# Editing a nanobody against a Paenibacillus M48 peptidase

The target is a peptidase M48 domain-containing protein from Paenibacillus, or possibly one domain of it: MNRTIAKQIFGELVARTGSLVTVSIRGRFPGGRNVGGKYSMNDHCITMYLDEIKKQCLNIFGSLERYEEVLGIVFAHELGHSADIHLAALSDRYDMCEDELERKKIALLIEENAWHYAEEILTEADQSVLQTMIYVSLQSYREAIAQDIA

The binder starts as this nanobody: DVQLVESGGGLVQAGGSLRVSCAASGRTFSIFVMGWFRQAPGKEREFVAAIKWRTGRTYYADSVKGRFTISRDSAKNTVYLQMNSLKPEDTAVYYCAADNSIYYLPDPNMDGAEYWGQGTQVTVSS

Computed backbone of the complex, before any changes:
């Protein structure tokens, strides 16, 4: 695992945005899910799981050729959560809501907000790569809502 | 960092009740969610219950729903697991877990929890 390149990519985005997040870099997510990154609201910290991101890159693009682009895209998404001034309120609304369709819509909104931010800060990103990542990320959220409406 | 200490385990007869506790200390302001896992001999550790710290929203594994209740005392930084209608298959070491930020939707499974206690033994005899 090459953490030096990852640190450079993340550091550039932090500098570009003026963010005050702290960044933690790890290999594997300790649970059983394929989690590339997470934002910890109370600590204002982003944790990146480089081995999981490699798996995502292989699964989506068939090789690691796009790995550095994917690193930046996943990190920009987590920066989006860190910059979302509505995140705490949306999370509380999700927890307090009893309507499952509304809960699914709130979950989608949280992820869409993070991706909109990522799109704004990744001005030079390959749009094919970026839009593929967004589509894959949001697919299950949108399918869950569509099933309830149908 | 956060330290978690479980207490309240023991031996109880089938159909009985037991309450286990987990006290958090250290940087407890960072806790977003706390919960319980259990591990029987020769089996993988499994999720039991979780509680979101700020909202109090609770989550349960299907195998314990209706029998177990998780609750919290925010002033004491303590989470409780009230276990009723206990069965021999509930016999396990019960582990407390905490994580500093989980906003995962849908329900948290805490599989990536950063902080763990040493566990407390619960034994249910027939």
């Amino acid at each position: 695992m090459n953490r030096t390149i990852a640190k450079q990519i993340f550091g550039e985005l932090v500098a570009r945005t003026g963010s005050l997040v702290t960044v933690s870099i790890r290999g594997r997510f300790p649970g059983g899910r394929n989690v590339g990154g997470k934002y910890s609201m109370n600590d204002h910290c982003i944790t990146m799981y480089l081995d999981e991101i490699k798996k995502q890159c292989l699964n989506i693009f068939g090789s690691l050729e796009r790995y550095e682009e994917v690193l930046g895209i996943v990190f920009a998404h987590e920066l989006g959560h860190s910059a979302d001034i509505h995140l705490a309120a949306l999370s509380d609304r999700y927890d307090m809501c009893e309507d499952e369709l509304e809960r699914k819509k709130i979950a989608l909104l949280i992820e869409e907000n993070a991706w909109h931010y990522a799109e704004e800060i990744l001005t030079e990103a390959d749009q094919s790569v970026l839009q593929t990542m967004i589509y894959v990320s949001l697919q299950s959220y949108r399918e869950a809502i569509a099933q309830d409406i149908a | 960092d956060v330290q978690l200490v479980e207490s309240g385990g023991g031996l109880v007869q089938a159909g009985g009740s037991l309450r286990v506790s987990c006290a958090a200390s250290g940087r407890t302001f960072s806790i977003f969610v706390m919960g319980w896992f259990r591990q029987a001999p020769g089996k993988e550790r499994e999720f039991v219950a979780a509680i979101k710290w700020r909202t109090g929203r609770t989550y349960y594994a299907d195998s314990v729903k209706g029998r177990f209740t998780i609750s919290r005392d925010s002033a004491k930084n303590t989470v409780y697991l009230q276990m009723n209608s206990l069965k021999p298959e509930d016999t396990a070491v019960y582990y407390c877990a905490a994580d500093n930020s989980i906003y995962y939707l849908p329900d948290p499974n805490m599989d990536g929890a950063e902080y763990w206690g040493q566990g407390t033994q619960v034994t249910v005899s027939s």

The site spans a helical face of the target, including Asp92, Tyr94 and Asp95, a strand and loop running from Lys38 to Asp43, and a loop carrying Gly31, Gly32 and Arg33. The nanobody's CDR2 loop meets the helical aspartates, CDR1 sits by target Met41 and Asn42, and CDR3 stretches from target Tyr94 to Arg33. Numbering is sequential along each chain, with no antibody scheme.

All structures and effects on binding here are computed, not measured. Each mutant is built on and compared with the best design so far, called the template.

## 1. What do Lys52His, Arg54Tyr and Asp111Ser do?

The predicted effect is strongly negative. In the template, each original residue forms a salt bridge: Lys52 with target Asp95, Arg54 with target Asp92 and, in CDR3, Asp111 with target Arg33. All three replacements are largely uncharged, and the mutant cannot be placed reliably on the target. Lost charge pairing is a plausible cause, though no single edit can be blamed. The starting design remains the template.

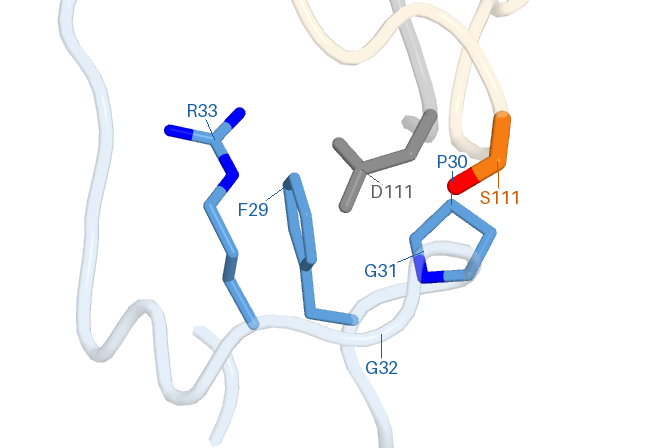
Asp111Ser, laid onto the template's pose near target Gly31, Gly32 and Arg33, with the old side chain gray, the new one orange and target residues blue. Throughout, dashed lines are the polar contacts of just the one model drawn; the text follows the consensus of the predictions, so the two can differ.

## 2. How does Ser30Lys fare in CDR1?

It is predicted to be tolerated, with no real gain, and is not kept. Ser30 only grazes target Asn42 and Asp43, whereas lysine rests against Asp43 and hydrogen-bonds to Asn42 through its backbone. Binder Arg57 also gains a salt bridge to target Glu100. Extra contacts do not necessarily make a better design.

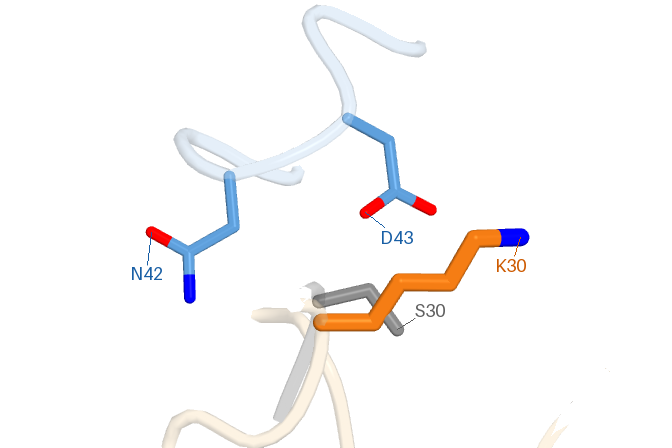
Ser30Lys beside target Asn42 and Asp43.

## 3. What happens with Phe32Tyr, Asn100Asp and Pro106Met?

This mutant outperforms the template in silico. In CDR1, Phe32 lay against target Met41, and the tyrosine's added hydroxyl allows a hydrogen bond to target Ser91. In CDR3, Asn100 hydrogen-bonded to target Ser40 and Asp43. Asp100 instead bonds to the backbone of target Met41, Asn42 and Asp43, despite sitting near the negative charge of Asp43.

Pro106 hardly reached target Tyr94, while the longer, flexible methionine settles against target Tyr94, Ala107 and Tyr141. Covering that hydrophobic patch may help, but the edits arrive together and cannot be credited separately. All three enter the template.

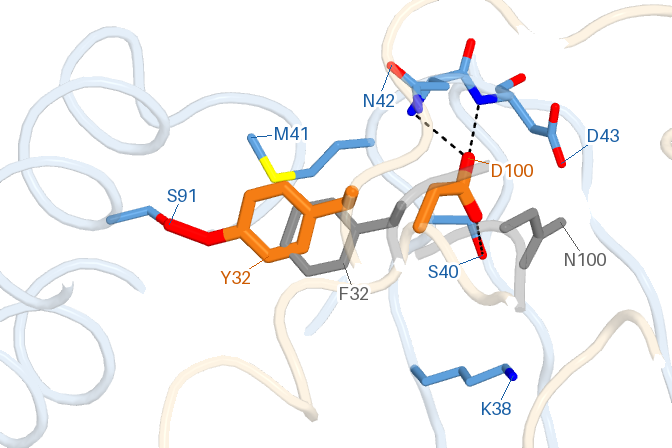
Asn100Asp and Phe32Tyr with target Lys38, Ser40 to Asp43, and Ser91.

## 4. What comes of Ser30Asp, Arg57Leu and Tyr103Asp?

The combination is predicted to be highly damaging and is dropped. Arg57 in CDR2 hydrogen-bonds to the backbone of target Asp95 and Cys97 and pairs with target Glu98. Leucine has neither the side-chain donors nor the charge, and merely leans on Asp95. Nearby, binder Thr55 loses touch with target Asp92.

In CDR3, Tyr103 hydrogen-bonds to target Arg33 and lies across it and Val35, whereas the smaller aspartate contacts target Lys38. These losses probably outweigh the new contact between Asp30 and target Asn42.

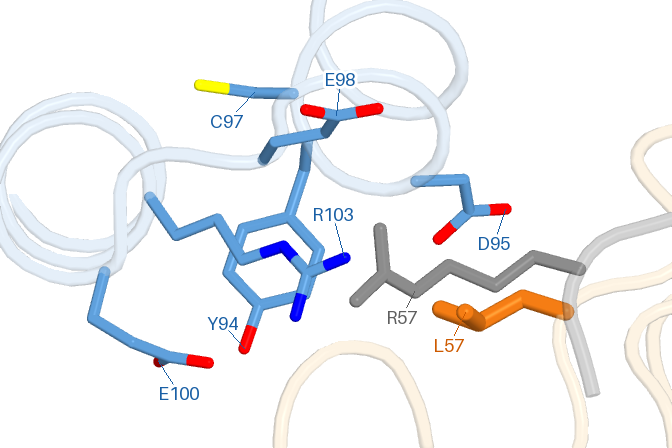
Arg57Leu near target Asp95, Cys97, Glu98 and Arg103.

## 5. Where do Arg57Gly, Leu105Val and Gly112Ala lead?

The mutant underperforms badly in silico, so the template stands. No dependable pose emerges, which leaves only the old contacts to reason from. Glycine removes the arginine side chain that reaches target Glu98. Valine shortens a CDR3 residue that rested on target Ser91 and Tyr94, and alanine adds a methyl group where Gly112 skirts target Phe29 to Gly31. Losing Arg57 is again a suspect, though it is not isolated.

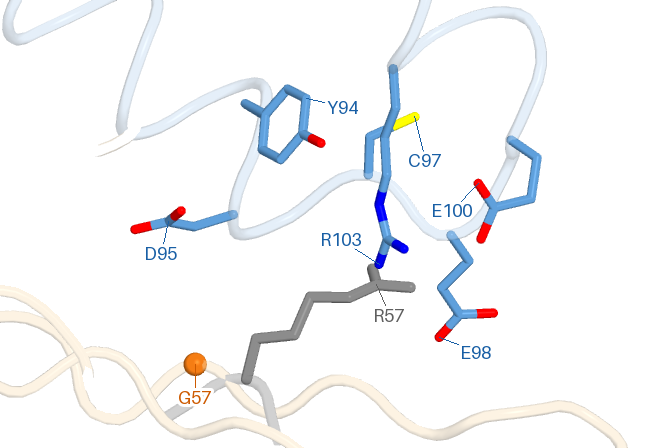
Arg57Gly with target Tyr94, Asp95, Cys97 and Glu98.

## 6. How do Ile31Ser, Asn109Glu and Gly112Phe compare with the template?

Together they are expected to hurt, and none is kept. Two marginal positions gain contacts: Ser31 in CDR1 hydrogen-bonds to target Asn42, and Phe112 in CDR3 lies on target Phe29 and Pro30. However, Glu109 loses the backbone hydrogen bond that Asn109 made to target Arg33, and binder Met106 comes away from target Tyr94. A bulky ring in place of glycine may disturb the shape of CDR3.

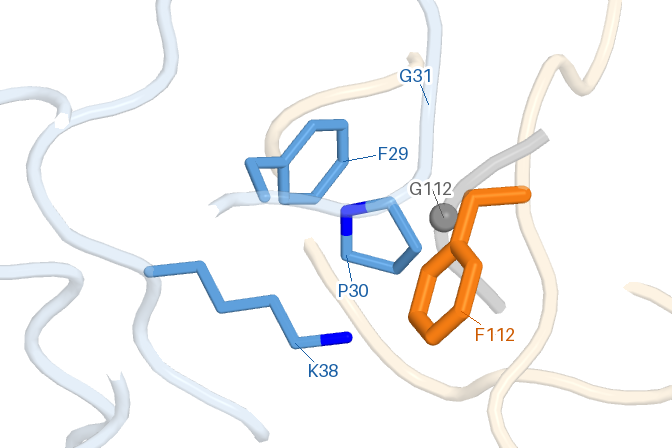
Gly112Phe beside target Phe29, Pro30, Gly31 and Lys38.

## 7. What is the effect of Phe29Tyr, Ser101Asn and Asn109Trp?

The predicted effect is negative and large, leaving the template as it was. Binder residue 29 keeps its backbone hydrogen bond to target Asn42, and residue 101 still touches target Lys38, but Trp109 loses the bond to target Arg33.

Unedited residues change partners too. Binder Asp100 gives up its bonds to target Met41 and Asn42 for a salt bridge with Lys38, while binder Glu114 picks up target Lys38 and Tyr49. This suggests that CDR3 sits less favorably along the strand.

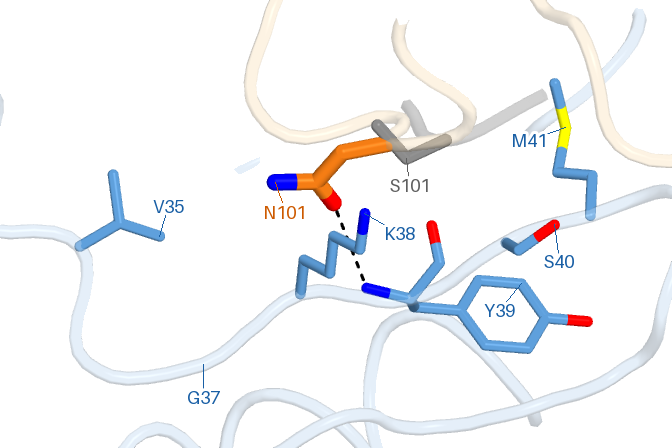
Ser101Asn near target Val35 and Gly37 to Met41.

## 8. What about Ser30Tyr, Arg54Asn and Arg57Ser?

These edits are expected to hurt severely and are discarded. Tyrosine adds bulk where Ser30 brushes target Asn42, and the other two edits remove the CDR2 charges that pair with target Asp92 and Glu98. The mutant's placement is too uncertain to read new contacts from, but short, neutral side chains seem poor substitutes for arginine against this acidic surface.

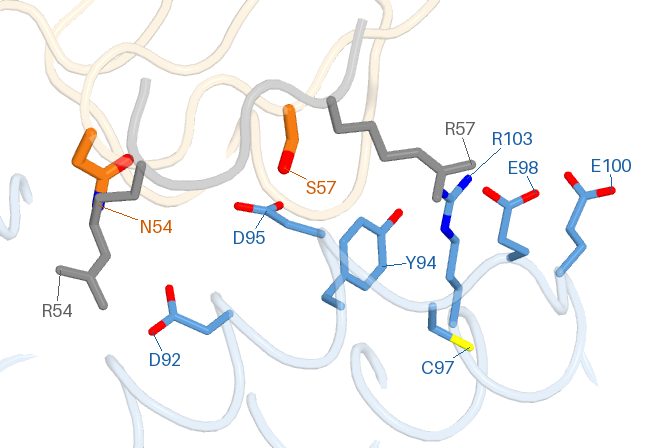
Arg57Ser and Arg54Asn near target Asp92, Asp95 and Glu98.

## 9. What does Asp111Glu do alone?

It is predicted to be advantageous and joins the template. Glutamate keeps the charge and adds one carbon of reach. It still rests on target Gly31, but loses the aspartate's hydrogen bond to target Gly32 and salt bridge with target Arg33. Elsewhere, binder Asp100 gains a hydrogen bond to the backbone of target Met41. The local contacts do not explain the gain, which may be indirect.

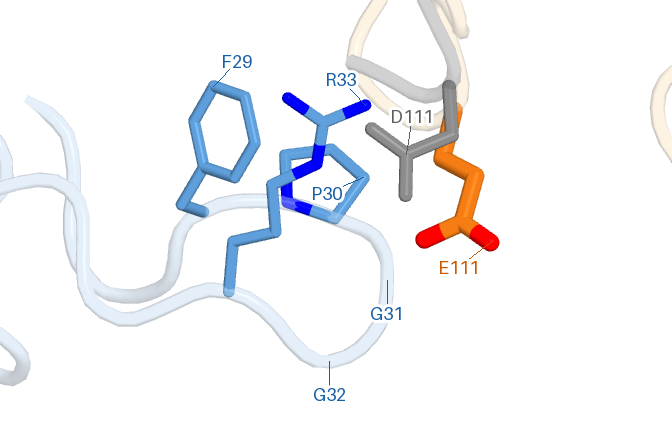
Asp111Glu against the target loop from Phe29 to Arg33.

## 10. How does the design respond to Asp99Ile, Tyr104His and Leu105Met?

It underperforms the template by a wide margin in silico, and these CDR3 edits are set aside. Tyr104 made only glancing contacts, while histidine hydrogen-bonds to target Gly37 and Glu78 and touches Lys38. But isoleucine cannot keep the Asp99 salt bridge to target Lys38, and Met105 leaves the leucine's seat on target Ser91, Tyr94, Ala107 and Ile110.

The whole binder shifts, with Thr55 losing target Asp92 and its hydrogen bond to target Asp95, and Asp100 losing its backbone pairing with target Met41. The histidine's gains apparently cannot cover these losses.

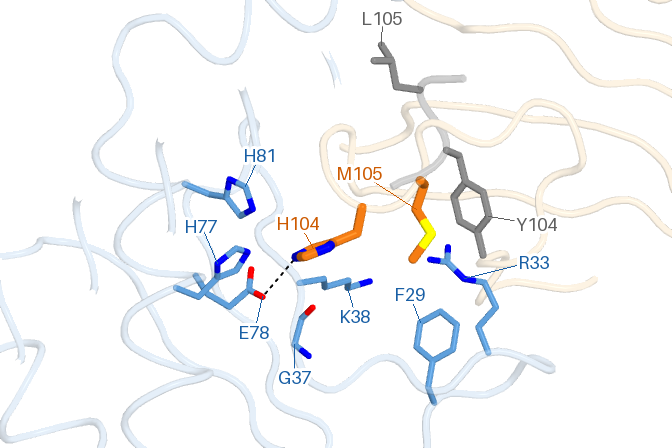
Tyr104His and Leu105Met near target Gly37, Lys38 and Glu78, with the old binder laid onto the new pose.

## 11. What follows from Phe29Ser in CDR1?

This single edit is predicted to be very damaging, so phenylalanine stays. Both residues make the same backbone hydrogen bond to target Asn42, and the differences lie elsewhere. Binder Thr55 leaves target Asp92, Asp100 loses its bonds to target Met41, and both Asp100 and Glu114 pair with target Lys38. A phenylalanine here often tucks into a nanobody's own core, so the ring probably supports the binding loops from within.

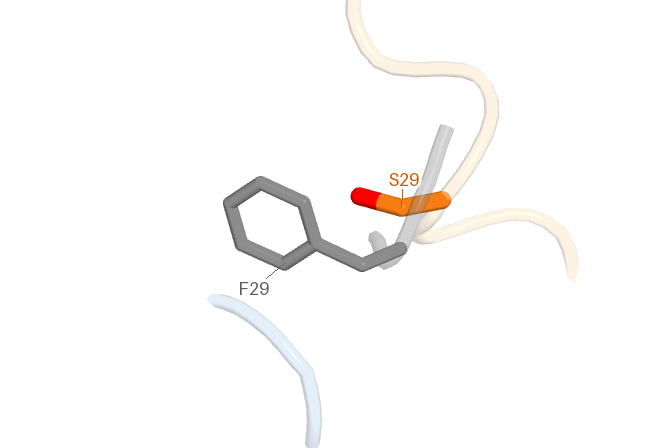
Phe29Ser, with no target residue close enough to be drawn.

## 12. How does Met110Leu fare in CDR3?

The predicted effect is about neutral, and the template is unchanged. Methionine only skims target Arg33, and leucine, similarly hydrophobic, makes no consistent target contact. Neighboring binder Asn109 loses its backbone hydrogen bond to Arg33 at little apparent cost.

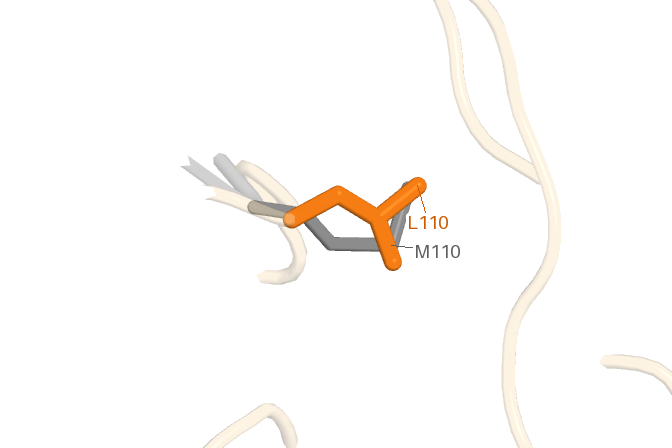
Met110Leu, with no target residue near enough to show.

## 13. What do Asn109Asp, Met110Leu and Glu111Asp do together?

They are expected to help, and this mutant becomes the template. Asp109 replaces a backbone hydrogen bond to target Arg33 with a salt bridge. Leu110 again has no lasting target contact. Position 111 returns to aspartate, staying on target Gly31 and recovering the hydrogen bond to target Gly32.

The new salt bridge is a tempting explanation, since leucine alone was neutral and glutamate was previously favored at 111. Still, Asn109Asp is not tested alone, and adjacent edits can depend on each other.

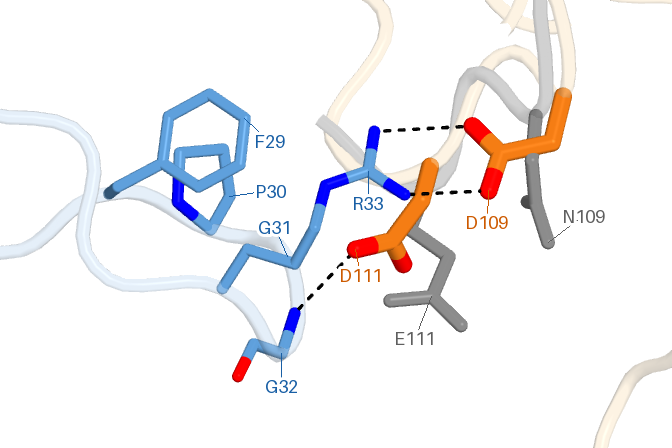
Glu111Asp and Asn109Asp beside target Phe29 to Arg33.

## 14. What changes with Tyr32Phe, Asp100Asn and Met106Arg?

The mutant performs about level with the template in silico and is not adopted. Phe32 stays on target Met41 but loses the hydrogen bond to target Ser91. Asn100 trades the aspartate's network for a hydrogen bond to target Asp43. Arg106 covers target Tyr94, Ala107 and Tyr141 as methionine did, presumably with its long aliphatic stem.

Binder Leu105 also loses target Ala107, and binder Asp107 loses its salt bridge to target Arg33. The contacts do not explain why so many losses cost so little.

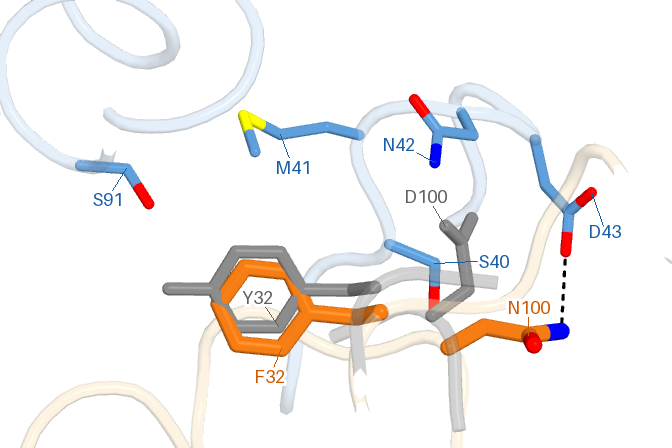
Asp100Asn and Tyr32Phe with target Ser40 to Asp43 and Ser91.

## 15. What results from Ser101Asn, Tyr103Phe and Asp107Thr?

The predicted effect of these CDR3 edits is sharply negative, and the template holds. Asn101 keeps the serine's contacts with target Lys38 and Tyr39 and adds some packing on Tyr39. Phe103 still lies on target Arg33 and Val35 but lacks the hydroxyl to bond with Arg33, and Thr107 touches that arginine without the aspartate's charge. Weaker polar pairing with Arg33 may be responsible, although binder Asp111 gains a salt bridge to it. Ser101Asn, shared with mutant 7, could also contribute.

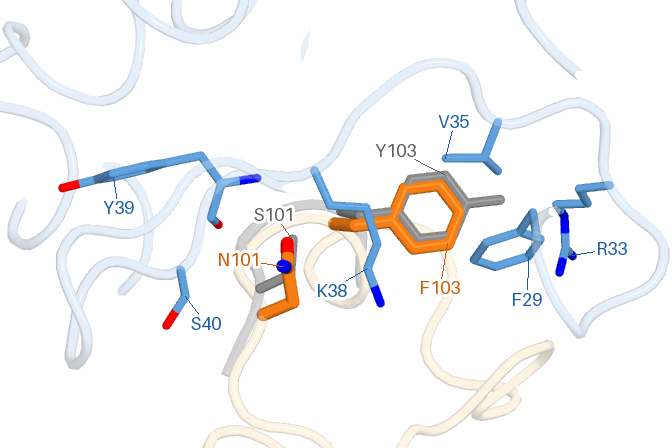
Tyr103Phe and Ser101Asn near target Arg33, Val35, Lys38 and Tyr39.

## What this target wants from a binder

The best design is mutant 13, which far outperforms the starting nanobody in silico. It carries Phe32Tyr, Asn100Asp, Pro106Met, Asn109Asp and Met110Leu, with position 111 back at its original aspartate.

Its sequence is: DVQLVESGGGLVQAGGSLRVSCAASGRTFSIYVMGWFRQAPGKEREFVAAIKWRTGRTYYADSVKGRFTISRDSAKNTVYLQMNSLKPEDTAVYYCAADDSIYYLMDPDLDGAEYWGQGTQVTVSS

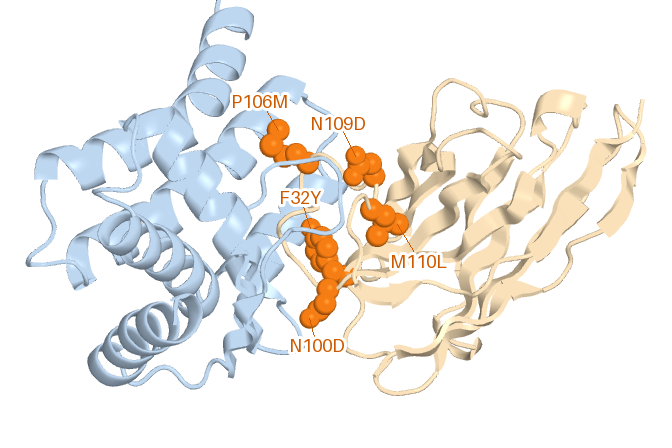
The final complex, with the target pale blue, the binder pale orange and side chains that differ from the start as orange spheres.

The predictions favor matching charges on both sides of the site. In CDR2, Lys52, Arg54 and Arg57 meet target Asp95, Asp92 and Glu98. CDR3 supplies acids: Asp99 for target Lys38, Asp107 and Asp109 for target Arg33, and Glu114 for target Arg26. Either acid can serve at binder position 111, perhaps depending on its neighbors.

Between these regions, the favored design runs binder residues 100 to 102 along target Tyr39 to Asp43, with a small serine at 101 and a hydrophobic Ile102 against target Met41, His81 and Leu87. Binder Tyr103 offers both ring and hydroxyl to target Arg33. Leu105 and a long side chain at 106 cover the patch around target Tyr94. Binder positions 30, 32, 100 and 110 allow some variation.

The clearest single edit to avoid is shrinking binder Phe29 to serine, even though its target contact is through the backbone. On the less direct evidence of combined edits, the predictions also disfavor stripping positive charge from CDR2, removing the acids at 99 or 107, enlarging Ser101 or Gly112, and replacing Tyr103 or Leu105.